This page follows a 93-residue minibinder against exosome complex component RRP40 from Pancrustacea.

Target sequence: MCGSPARTNQNEIEEEKYVPARGDDVIGVVTNKVGESYKVNIGSSEEASLSSIAFPGATKKNKPNIQIGDLVFAKLLIASIDMEPELVCVNSLGENVGLGVLSTSGFLFTVPLHHIRKLLNPECTLLKSLGKALSFEIAVGMNGKIWIKAKSVKQTIALARAISISEHMNKEEMNKLCRKFVDRQAGF
Starting binder: NDEEEIKKIAKEFAKKAAKLLKELMQAEDDDEIERVLKQLEKLVKEFLKKIGNSEVIQAKSSSSLGYIYLNLGGVGLFAAEDGEVDIYVRVKQ

Backbone model:
């Protein structure tokens, strides 16, 4: 059930820090390069490592051009308390599965972890409905990060706003939000 | 102290950018979004003029990943919840 429509100005309980879990898709920022690996900040206690060859078609001779500050959409291969988290941008067969470096022309924002689970629930149609209104690319990280790219920055921010405010909405409220969003796009 | 002056300029820019990024996510309609984006674009242009051709890869980081990331005019902005902003600049060819 959604939260209260009126709220007092009391402190919200702080969202828990993201705890890496094997198999999670996450969005992170490249912070450093050490040898043949990158260090990636994924919002956890420790940075994760990402091998320069853990990309589709990458070899020792043909590595991706990744810069500090780049955003990556990656899957956690290793996530244990005793080891640095390890990321990959390929599946076990070395294939492209939609992971990799994200365009810098997109917009990254953060939502609570429970909101990520709501958005990814098969019964939640918000993202599908928004996609019918306009074309956009999206990456949803289990670490609470969402990356979106539409055709303009204005459209991108409007999408990010719509997703952010949907946190406590029920189905009817989400349908109304989508209809309002469609009307805004038609007028532009 | 050119380095010290650039750091000072970057910190002032980062504080202003962080406030505008928060306003952007709180905007109520498309007109407000556009208004805040224009303010951010102006701020970025002023920042780039002040640093000239200097390359600022990263000015400061206070957290592992920022609250918001936006790239405007080749300047990447990571706004953290504590009010710090990581800045990096890539000079366009």
């Amino acid at each position: 059930m959604c939260g209260s429509p009126a709220r007092t100005n009391q402190n919200e309980i702080e969202e828990e820090k993201y705890v890496p879990a094997r198999g999670d898709d996450v969005i992170g920022v490249v912070t450093n390069k050490v040898g043949e690996s990158y260090k990636v900040n994924i919002g956890s206690s420790e940075e994760a490592s990402l091998s320069s060859i853990a990309f589709p078609g990458a070899t020792k001779k043909n590595k991706p051009n990744i810069q500090i500050g780049d955003l990556v959409f990656a899957k956690l291969l290793i996530a244990s308390i005793d080891m640095e988290p390890e990321l990959v941008c390929v599946n076990s067969l070395g294939e492209n599965v939609g992971l990799g470096v994200l365009s810098t022309s997109g917009f990254l924002f953060t939502v609570p972890l429970h909101h990520i689970r709501k958005l990814l629930n098969p019964e939640c149609t918000l993202l599908k409905s928004l996609g019918k209104a306009l074309s956009f690319e999206i990456a949803v990280g289990m670490n609470g990060k969402i990356w979106i790219k539409a055709k303009s920055v204005k459209q991108t921010i409007a999408l990010a706003r719509a997703i952010s405010i949907s946190e406590h909405m029920n189905k009817e409220e989400m349908n109304k939000l989508c209809r309002k969003f469609v009307d805004r796009q038609a007028g532009f | 102290n050119d380095e010290e002056e650039i750091k000072k300029i970057a910190k002032e820019f980062a504080k202003k950018a962080a406030k505008l990024l928060k306003e952007l996510m709180q905007a109520e309609d498309d007109d407000e979004i556009e208004r805040v984006l224009k303010q951010l674009e102006k701020l970025v242009k002023e920042f780039l003029k002040k640093i000239g051709n200097s390359e600022v890869i990263q000015a400061k980081s206070s957290s592992s990943l920022g609250y918001i990331y936006l790239n405007l005019g080749g300047v990447g902005l990571f706004a953290a919840e504590d009010g710090e902003v990581d800045i990096y600049v890539r000079v366009k060819q």

Everything said here about binding is an estimate from modelled structures, and none of it has been tested in the lab.

Entry for the first round's swaps, Leu24 to Phe, Glu28 to Met and Leu37 to Glu; relative to the best design so far, here the starting binder, predicted binding deteriorates. Leu24 sits on the binder's first helix against the target's Ile157, and Leu37 on the second helix against the target's Val153 and Lys154. Glu28, in the loop between them, makes only slight contact with the target's Arg161. The model doesn't place the new side chains reliably, so their contacts are unknown. One likely cost is putting a charged Glu where Leu37 had greasy contact with Val153, though the three swaps can't be separated. The starting binder stays in place.

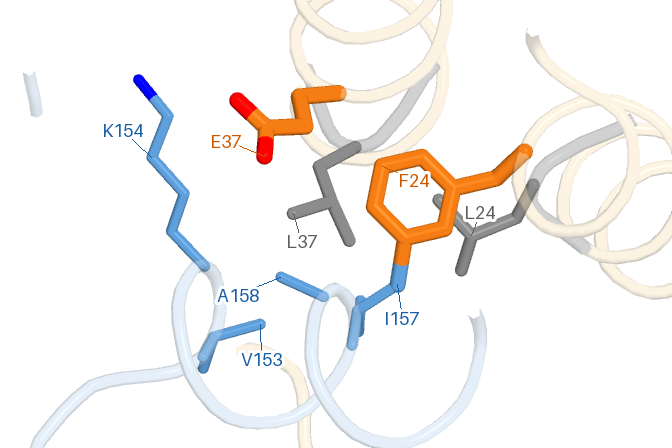
Close-up of the binder swaps Leu24 to Phe and Leu37 to Glu, with old side chains in gray, new ones in orange, and the target's Val153, Lys154, Ile157 and Ala158 in blue. These views use one predicted model apiece and draw its polar contacts as dashes; the text follows the consensus of the predictions, so the two can differ.

Here Ser64 to Leu, Leu65 to Asp and Tyr67 to Gln are examined. Predicted binding to the target is about the same as for the best design so far. Before the round, Ser64 in the binder's loop hydrogen-bonds through its backbone to the target's Asn41, Leu65 rests on the target's Val29 and Lys145, and Tyr67, at the start of the first strand, meets the target's Thr110. The new side chains have no dependable position. Asp65 could in principle be drawn to the positive Lys145, offsetting some lost greasy contact, but the model can't confirm it. None of the three is carried forward.

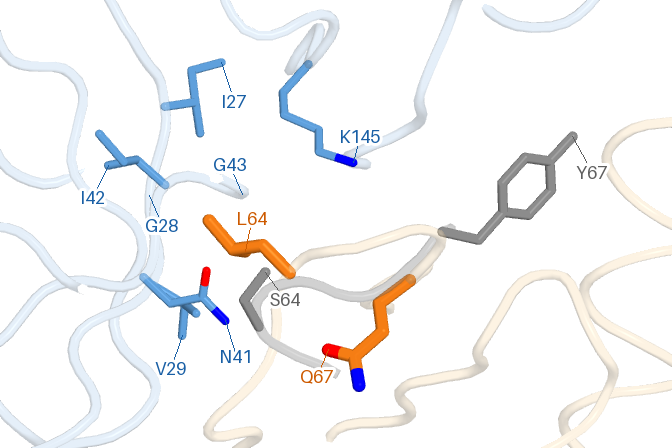
Close-up of the binder swaps Ser64 to Leu and Tyr67 to Gln, laid onto the earlier design's pose, with the target's Ile27, Gly28, Val29, Asn41, Ile42, Gly43 and Lys145 drawn.

In silico, the round combining Leu24 to Tyr, Asp29 to Phe and Phe78 to Ile should lower affinity for the target relative to the best design so far. Leu24 lies against the target's Ile157, Asp29 in the loop only grazes the target's Arg184, and Phe78 on the second strand covers the target's Val29 and Leu71. Again the new side chains are poorly resolved. Ile is smaller than Phe and may cover less of Val29 and Leu71, but any of the three swaps could be responsible. The design is left as it was.

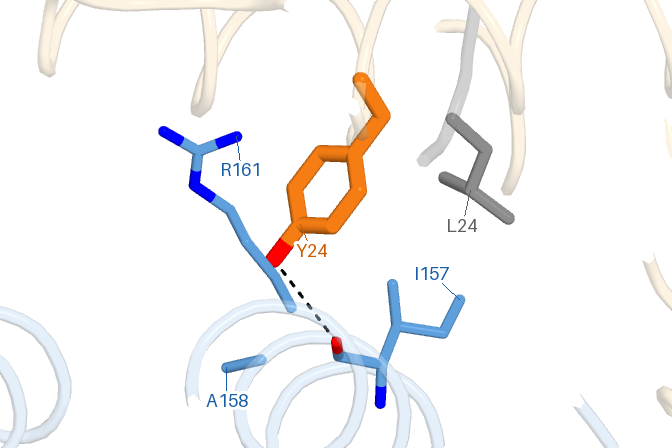
Close-up of the binder swap Leu24 to Tyr, with the target's Ile157, Ala158 and Arg161 drawn.

Binding to the target under a single swap, Asp30 to Trp, is predicted to be improved over the best design so far. Asp30, on the second helix, touches the target's Lys154 and forms a salt bridge with its Arg184. Trp30 gives up that salt bridge but lies across the target's Lys154, Gln155, Ala158, Phe181, Arg184 and Phe188. Nearby, the binder's Asp29 reaches the target's Ala186, and Ile33 reaches Phe188. The likely reason is size: a broad aromatic ring covers much more of this mixed surface than a short acid. Trp30 is carried forward.

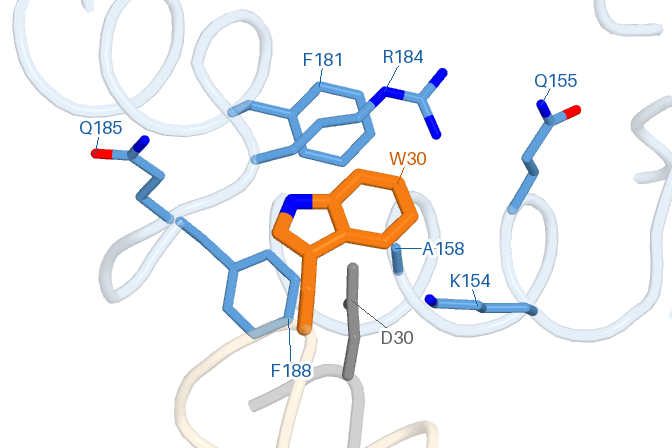
Close-up of the binder swap Asp30 to Trp, with the target's Lys154, Gln155, Ala158, Phe181, Arg184, Gln185 and Phe188 drawn.

Entry for Leu65 to Met with Tyr67 to Gln; relative to the best design so far, predicted binding deteriorates. Leu65 still sits on the target's Val29 and Lys145, while Tyr67 now only brushes the target's Leu108, Phe109 and Thr110. Neither replacement gets a trustworthy position. Met is greasy like Leu but more flexible, which may make it harder to hold in place; the contacts themselves don't settle the matter. Both swaps are dropped.

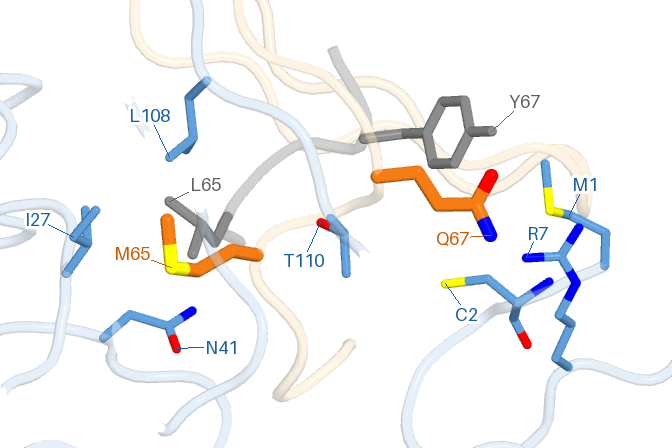
Close-up of the binder swaps Leu65 to Met and Tyr67 to Gln, with the target's Met1, Cys2, Arg7, Ile27, Asn41, Leu108 and Thr110 drawn.

Here Gly66 to Pro and Tyr67 to Glu are examined together. Predicted binding to the target is greatly enhanced over the best design so far. Gly66, in the loop before the first strand, and Tyr67 both made slight contact beforehand. Pro66 now rests on the target's Leu71 and Leu108, with a backbone hydrogen bond to Lys145. Glu67 touches Thr110 and hydrogen-bonds to it through the backbone. The binder's Asp31 also gains a salt bridge with the target's Arg184, while a few contacts from Met25, Asp29 and Trp30 are lost. Proline's rigid ring may help hold the loop in a shape that suits the strand, but this round can't divide the credit. Both swaps are kept.

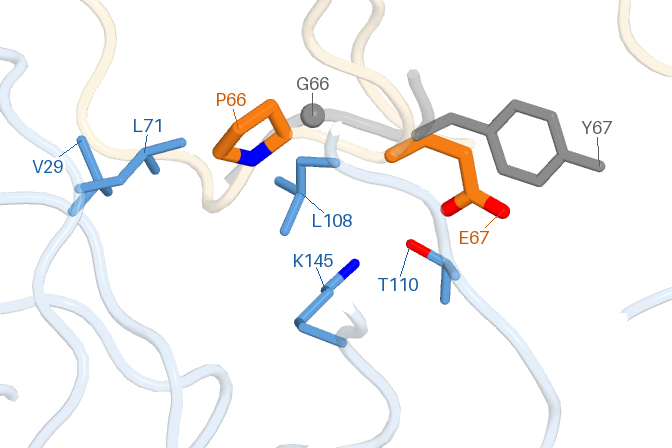
Close-up of the binder swaps Gly66 to Pro and Tyr67 to Glu, with the target's Val29, Leu71, Leu108, Thr110 and Lys145 drawn.

In silico, Leu70 to Val should lower affinity for the target sharply relative to the best design so far. Leu70 points from the first strand onto the target's Phe107, and Val70 still touches that ring. The visible losses are on the second helix, where Trp30 leaves the target's Lys154 and Gln185, and Ile33 leaves Ile157. Val is one carbon shorter, so it probably fills the space beside Phe107 less well, with effects that reach the neighbouring helix. Leu70 stays.

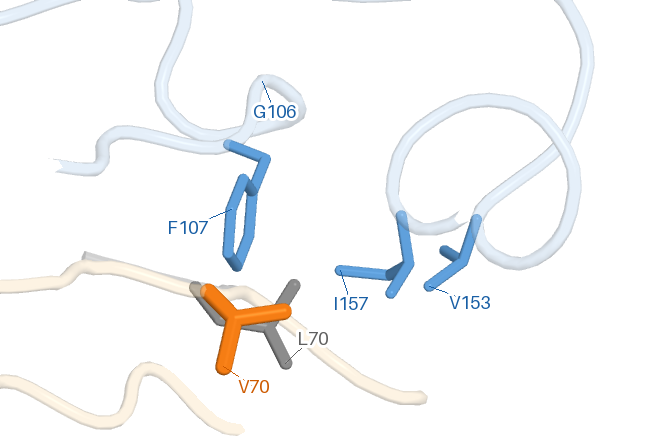
Close-up of the binder swap Leu70 to Val, with the target's Gly106, Phe107, Val153 and Ile157 drawn.

Binding to the target under Pro66 to Phe is predicted to be impaired relative to the best design so far. Phe66 keeps the loop's backbone hydrogen bond to the target's Lys145 but moves from Leu71 and Leu108 onto Val29. Elsewhere, Asp31 loses its salt bridge with the target's Arg184, and Tyr69 its side-chain hydrogen bond to the backbone of Thr104. Phe is bigger and greasy, yet it lacks proline's rigid ring, which may be what matters here. Pro66 stays.

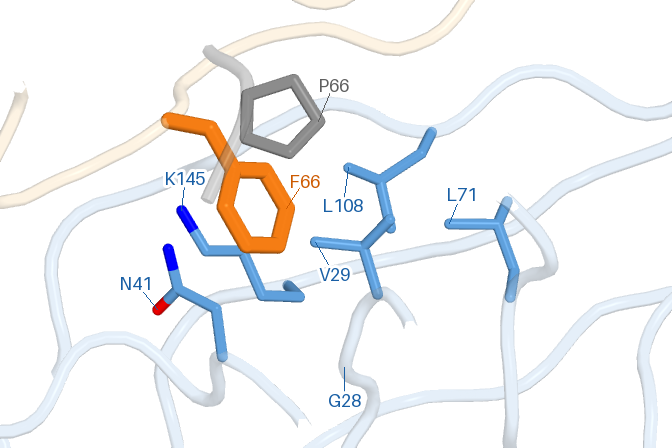
Close-up of the binder swap Pro66 to Phe, with the target's Gly28, Val29, Asn41, Leu71, Leu108 and Lys145 drawn.

Entry for Glu67 to Ser; relative to the best design so far, predicted binding is essentially unchanged. Ser67 loses the side-chain packing on the target's Thr110 but keeps the backbone hydrogen bonds to it. The binder's Glu28 also gains a backbone hydrogen bond to the target's Lys180. As those backbone bonds survive with a much smaller side chain, they probably matter more here than the Glu itself. Glu67 remains in the design.

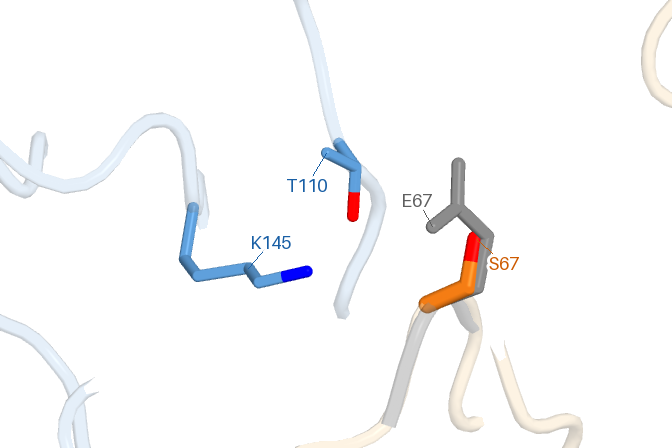
Close-up of the binder swap Glu67 to Ser, with the target's Thr110 and Lys145 drawn.

Here Glu34 to Gly and Leu65 to Ile are examined. Predicted binding to the target is roughly unaffected relative to the best design so far. Gly34, on the second helix, gives up a salt bridge with the target's Lys154. Ile65 keeps Ile42 and Lys145 and picks up Asn41, but leaves Gly28 and Val29. Trp30 gains a side-chain hydrogen bond to the backbone of the target's Phe181. Ile is as greasy as Leu and close in size, which may be why position 65 tolerates it, though gains and losses could be cancelling out. Neither swap is adopted.

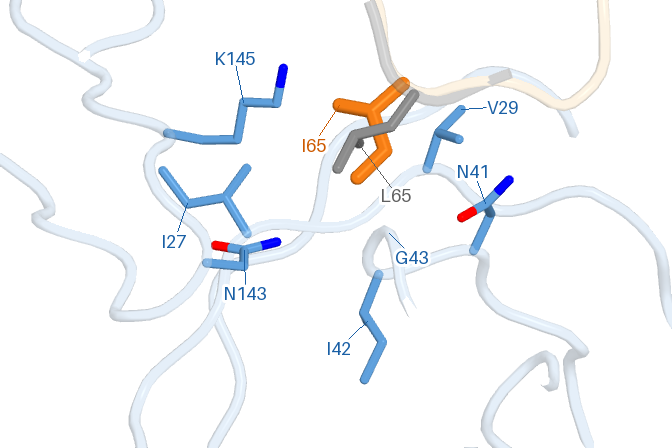
Close-up of the binder swap Leu65 to Ile, with the target's Ile27, Val29, Asn41, Ile42, Gly43, Asn143 and Lys145 drawn.

In silico, Pro66 to Val should lower affinity for the target by a wide margin relative to the best design so far. Like Phe before it, Val66 keeps the backbone hydrogen bond to the target's Lys145 but rests on Val29 instead of Leu71 and Leu108. The binder's Asn71 and Phe78 gain contacts, while Ser63 loses its backbone hydrogen bond to the target's Asn41 and Asp31 its salt bridge with Arg184. Val also lacks proline's ring, so the loop may be less well held. Pro66 stays once more.

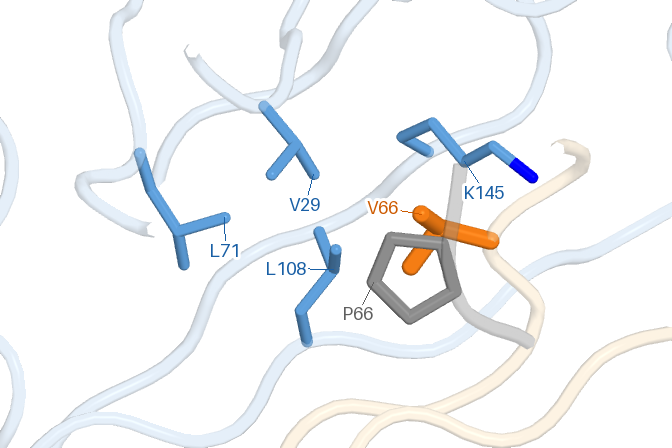
Close-up of the binder swap Pro66 to Val, with the target's Val29, Leu71, Leu108 and Lys145 drawn.

Binding to the target under Met25 to Leu, Asp31 to Ile and Tyr69 to Glu is predicted to be badly impaired relative to the best design so far. Leu25, on the first helix, loses Met25's packing on the target's Phe107 and Arg161. Ile31 can't form the salt bridge with Arg184. Glu69, on the first strand, keeps Leu108 but loses both its contact and its side-chain hydrogen bond at Thr104. Replacing an aromatic ring with a charge beside Leu108 is a plausible cost, but the blame can't be divided. All three swaps are discarded.

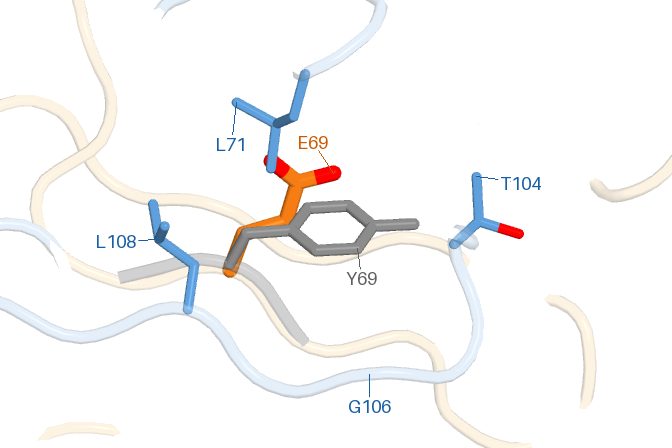
Close-up of the binder swap Tyr69 to Glu, with the target's Leu71, Thr104, Gly106 and Leu108 drawn.

Entry for Trp30 to Glu, Ser63 to Asp and Leu65 to Ser; relative to the best design so far, predicted binding deteriorates severely. Glu30 touches only the target's Lys154 and Arg184, where Trp30 covered six residues. Asp63, in the loop, loses the backbone hydrogen bond to the target's Asn41. Ser65 swaps greasy contact with Gly28, Val29 and Ile42 for a hydrogen bond to Lys145. Two of the swaps put small or charged groups where large greasy ones lay, which probably hurts, though their shares are unknown. The design doesn't change.

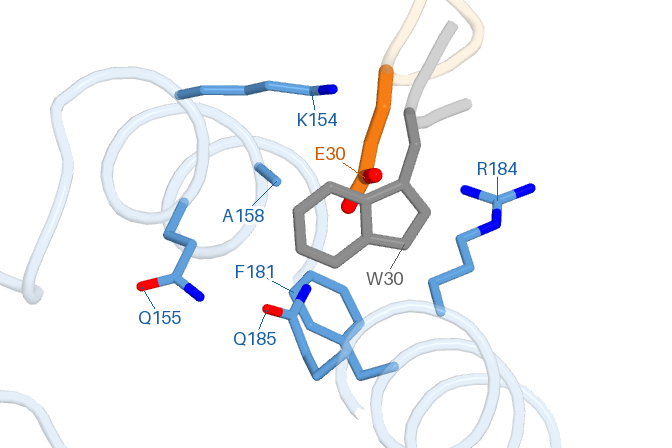
Close-up of the binder swap Trp30 to Glu, with the target's Lys154, Gln155, Ala158, Phe181, Arg184 and Gln185 drawn.

Here Trp30 to Asp and Ser63 to Lys are examined. Predicted binding to the target is diminished relative to the best design so far. Asp30 regains a salt bridge with the target's Arg184 but touches nothing else there. Lys63 keeps the backbone hydrogen bond to Asn41 and adds contact with the target's Thr31. One charge pair probably doesn't repay the loss of Trp30's wide coverage, although Lys63 may contribute too. Trp30 and Ser63 both stay.

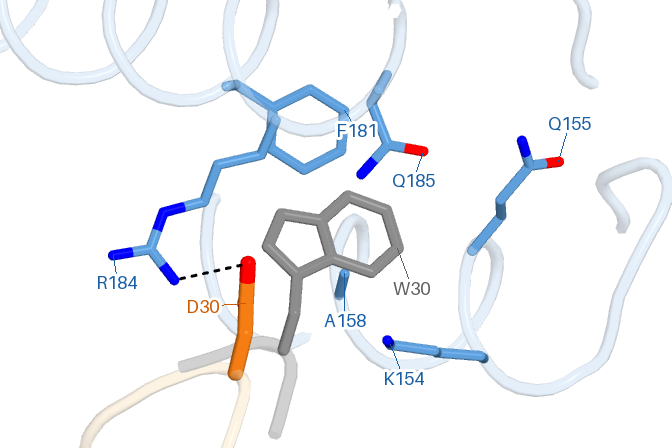
Close-up of the binder swap Trp30 to Asp, with the target's Lys154, Gln155, Ala158, Phe181, Arg184 and Gln185 drawn.

In silico, Ser63 to Asp with Tyr69 to Phe should leave affinity for the target about where it is for the best design so far. Asp63 this time keeps the backbone hydrogen bond to the target's Asn41. Phe69 loses Tyr69's side-chain hydrogen bond to the backbone of Thr104 but adds contact with Leu71, while still touching Thr104 and Leu108. Losing a hydroxyl while gaining greasy contact may roughly balance. The pair isn't carried forward.

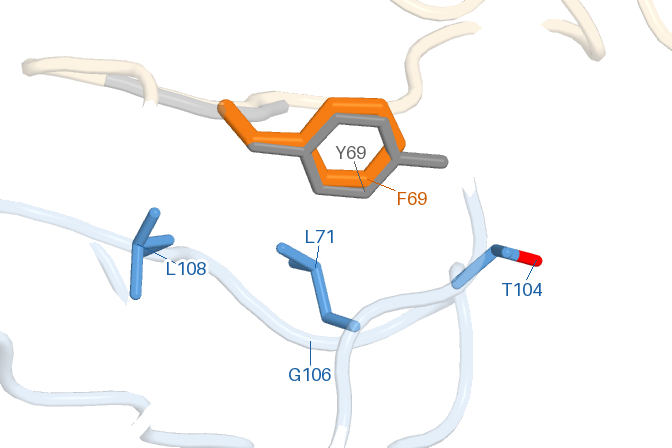
Close-up of the binder swap Tyr69 to Phe, with the target's Leu71, Thr104, Gly106 and Leu108 drawn.

Binding to the target under Tyr69 to Phe, Gly76 to Leu and Phe78 to Tyr is predicted to be improved over the best design so far. Phe69 again lies on the target's Leu71, Thr104 and Leu108. Leu76, on the second strand, has no steady contact with the target, and neither did Gly76. Phe78 had none by this stage either, but Tyr78 forms a side-chain hydrogen bond to the backbone of Gly69. In the loop, Glu28 pairs backbone to backbone with the target's Phe188. Tyrosine's added hydroxyl makes the new bond at Gly69 possible and may help, but the gain belongs to the set. All three swaps are carried forward.

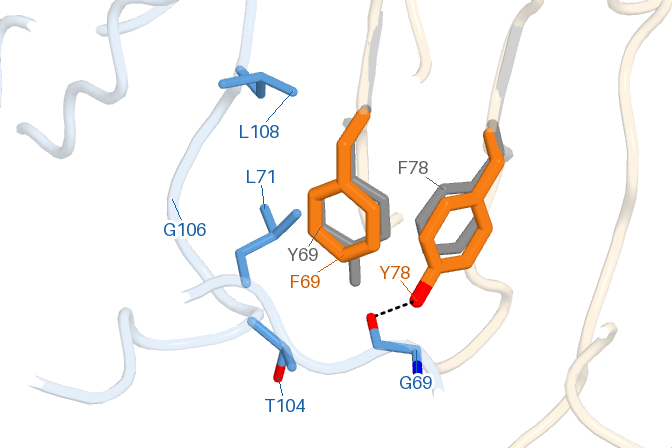
Close-up of the binder swaps Tyr69 to Phe and Phe78 to Tyr, with the target's Gly69, Leu71, Thr104, Gly106 and Leu108 drawn.

Entry for Gln26 to Glu; relative to the best design so far, predicted binding deteriorates. This residue, at the end of the first helix, only skims the target's Arg161 before and after. A negative charge near an arginine might be expected to help, so the contacts at the site don't explain the result. Farther off, Met25 leaves Arg161, Ser63 loses its backbone hydrogen bond to Asn41, and Leu65 leaves Gly28. Gln26 stays.

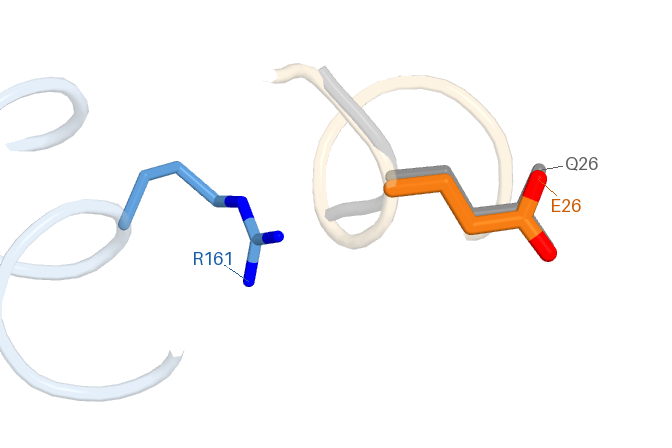
Close-up of the binder swap Gln26 to Glu, with the target's Arg161 drawn.

Here Trp30 to Glu and Leu65 to Ser are examined. Predicted binding to the target is diminished relative to the best design so far. Glu30 keeps the target's Lys154 and Ala158 and hydrogen-bonds to Gln185, but loses Gln155, Phe181, Arg184 and Phe188. Ser65 again has only a hydrogen bond to Lys145. Glu28's backbone pairing with Phe188 disappears too. Polar bonds probably don't make up for the greasy surface given up at both positions. Neither swap is kept.

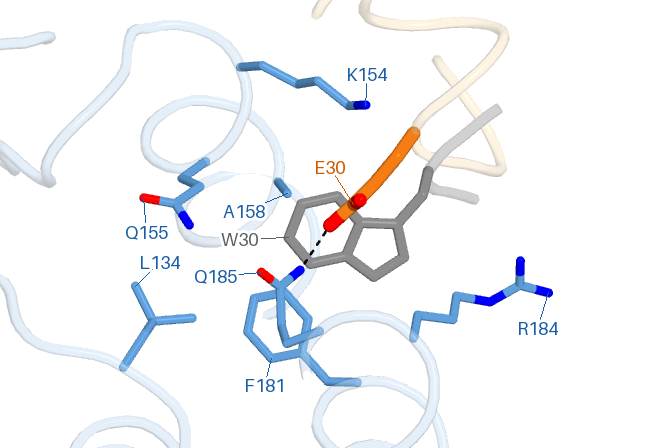
Close-up of the binder swap Trp30 to Glu, with the target's Leu134, Lys154, Gln155, Ala158, Phe181, Arg184 and Gln185 drawn.

The overall best design is therefore the one reached with Phe69, Leu76 and Tyr78, which also carries Trp30, Pro66 and Glu67. It is predicted to bind far better than the starting binder.

Final binder: NDEEEIKKIAKEFAKKAAKLLKELMQAEDWDEIERVLKQLEKLVKEFLKKIGNSEVIQAKSSSSLPEIFLNLGGVLLYAAEDGEVDIYVRVKQ

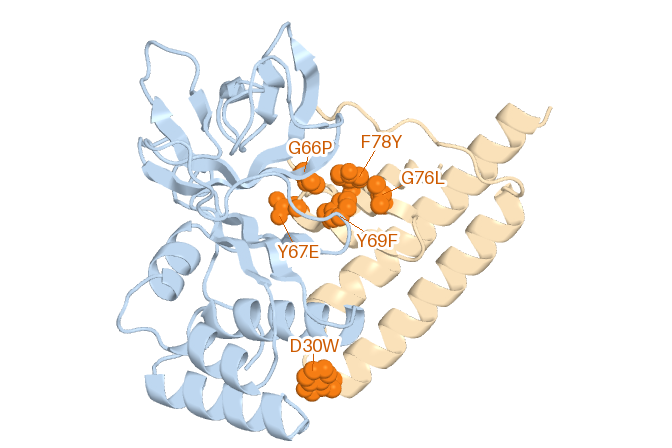
The whole final complex, with the target in pale blue, the binder in pale orange, and the side chains that differ from the start shown as orange spheres.

On the helical side of this target, the predictions favor a large aromatic at binder position 30. Trp there spans the target's Lys154, Gln155, Ala158, Phe181, Arg184 and Phe188, and it improved the design on its own. Every round that put an acid back was predicted worse, though always alongside other swaps. Leu24, Leu37 and Ile33 add greasy contact around Ile157, and changes at 24 and 37 did poorly in mixed rounds. The salt bridge from Asp31 to Arg184 looks dispensable, since the final design lacks it.

On the strand side, position 70 wants Leu against Phe107; even Val is predicted to cost a lot. Position 66 favors Pro, since Phe and Val each did worse alone. Position 67 is more forgiving: Ser does about as well as Glu, provided the backbone bonds to Thr110 remain. Position 69 suits an aromatic touching Leu71, Thr104 and Leu108. Tyr and Phe look close to interchangeable, while Glu appeared only in a losing set. Tyr78 may help by bonding to Gly69, but that is not isolated.

Position 65 probably wants a greasy side chain near Val29, Ile42 and Lys145. Ile looks tolerable and Ser risky, but Met did poorly and Asp made little difference, all in mixed rounds, so this lesson is tentative. Above all, the predictions advise against trading broad greasy contact for a single charge or hydrogen bond, and against assuming that a charge placed near an arginine will help, as Gln26 to Glu shows.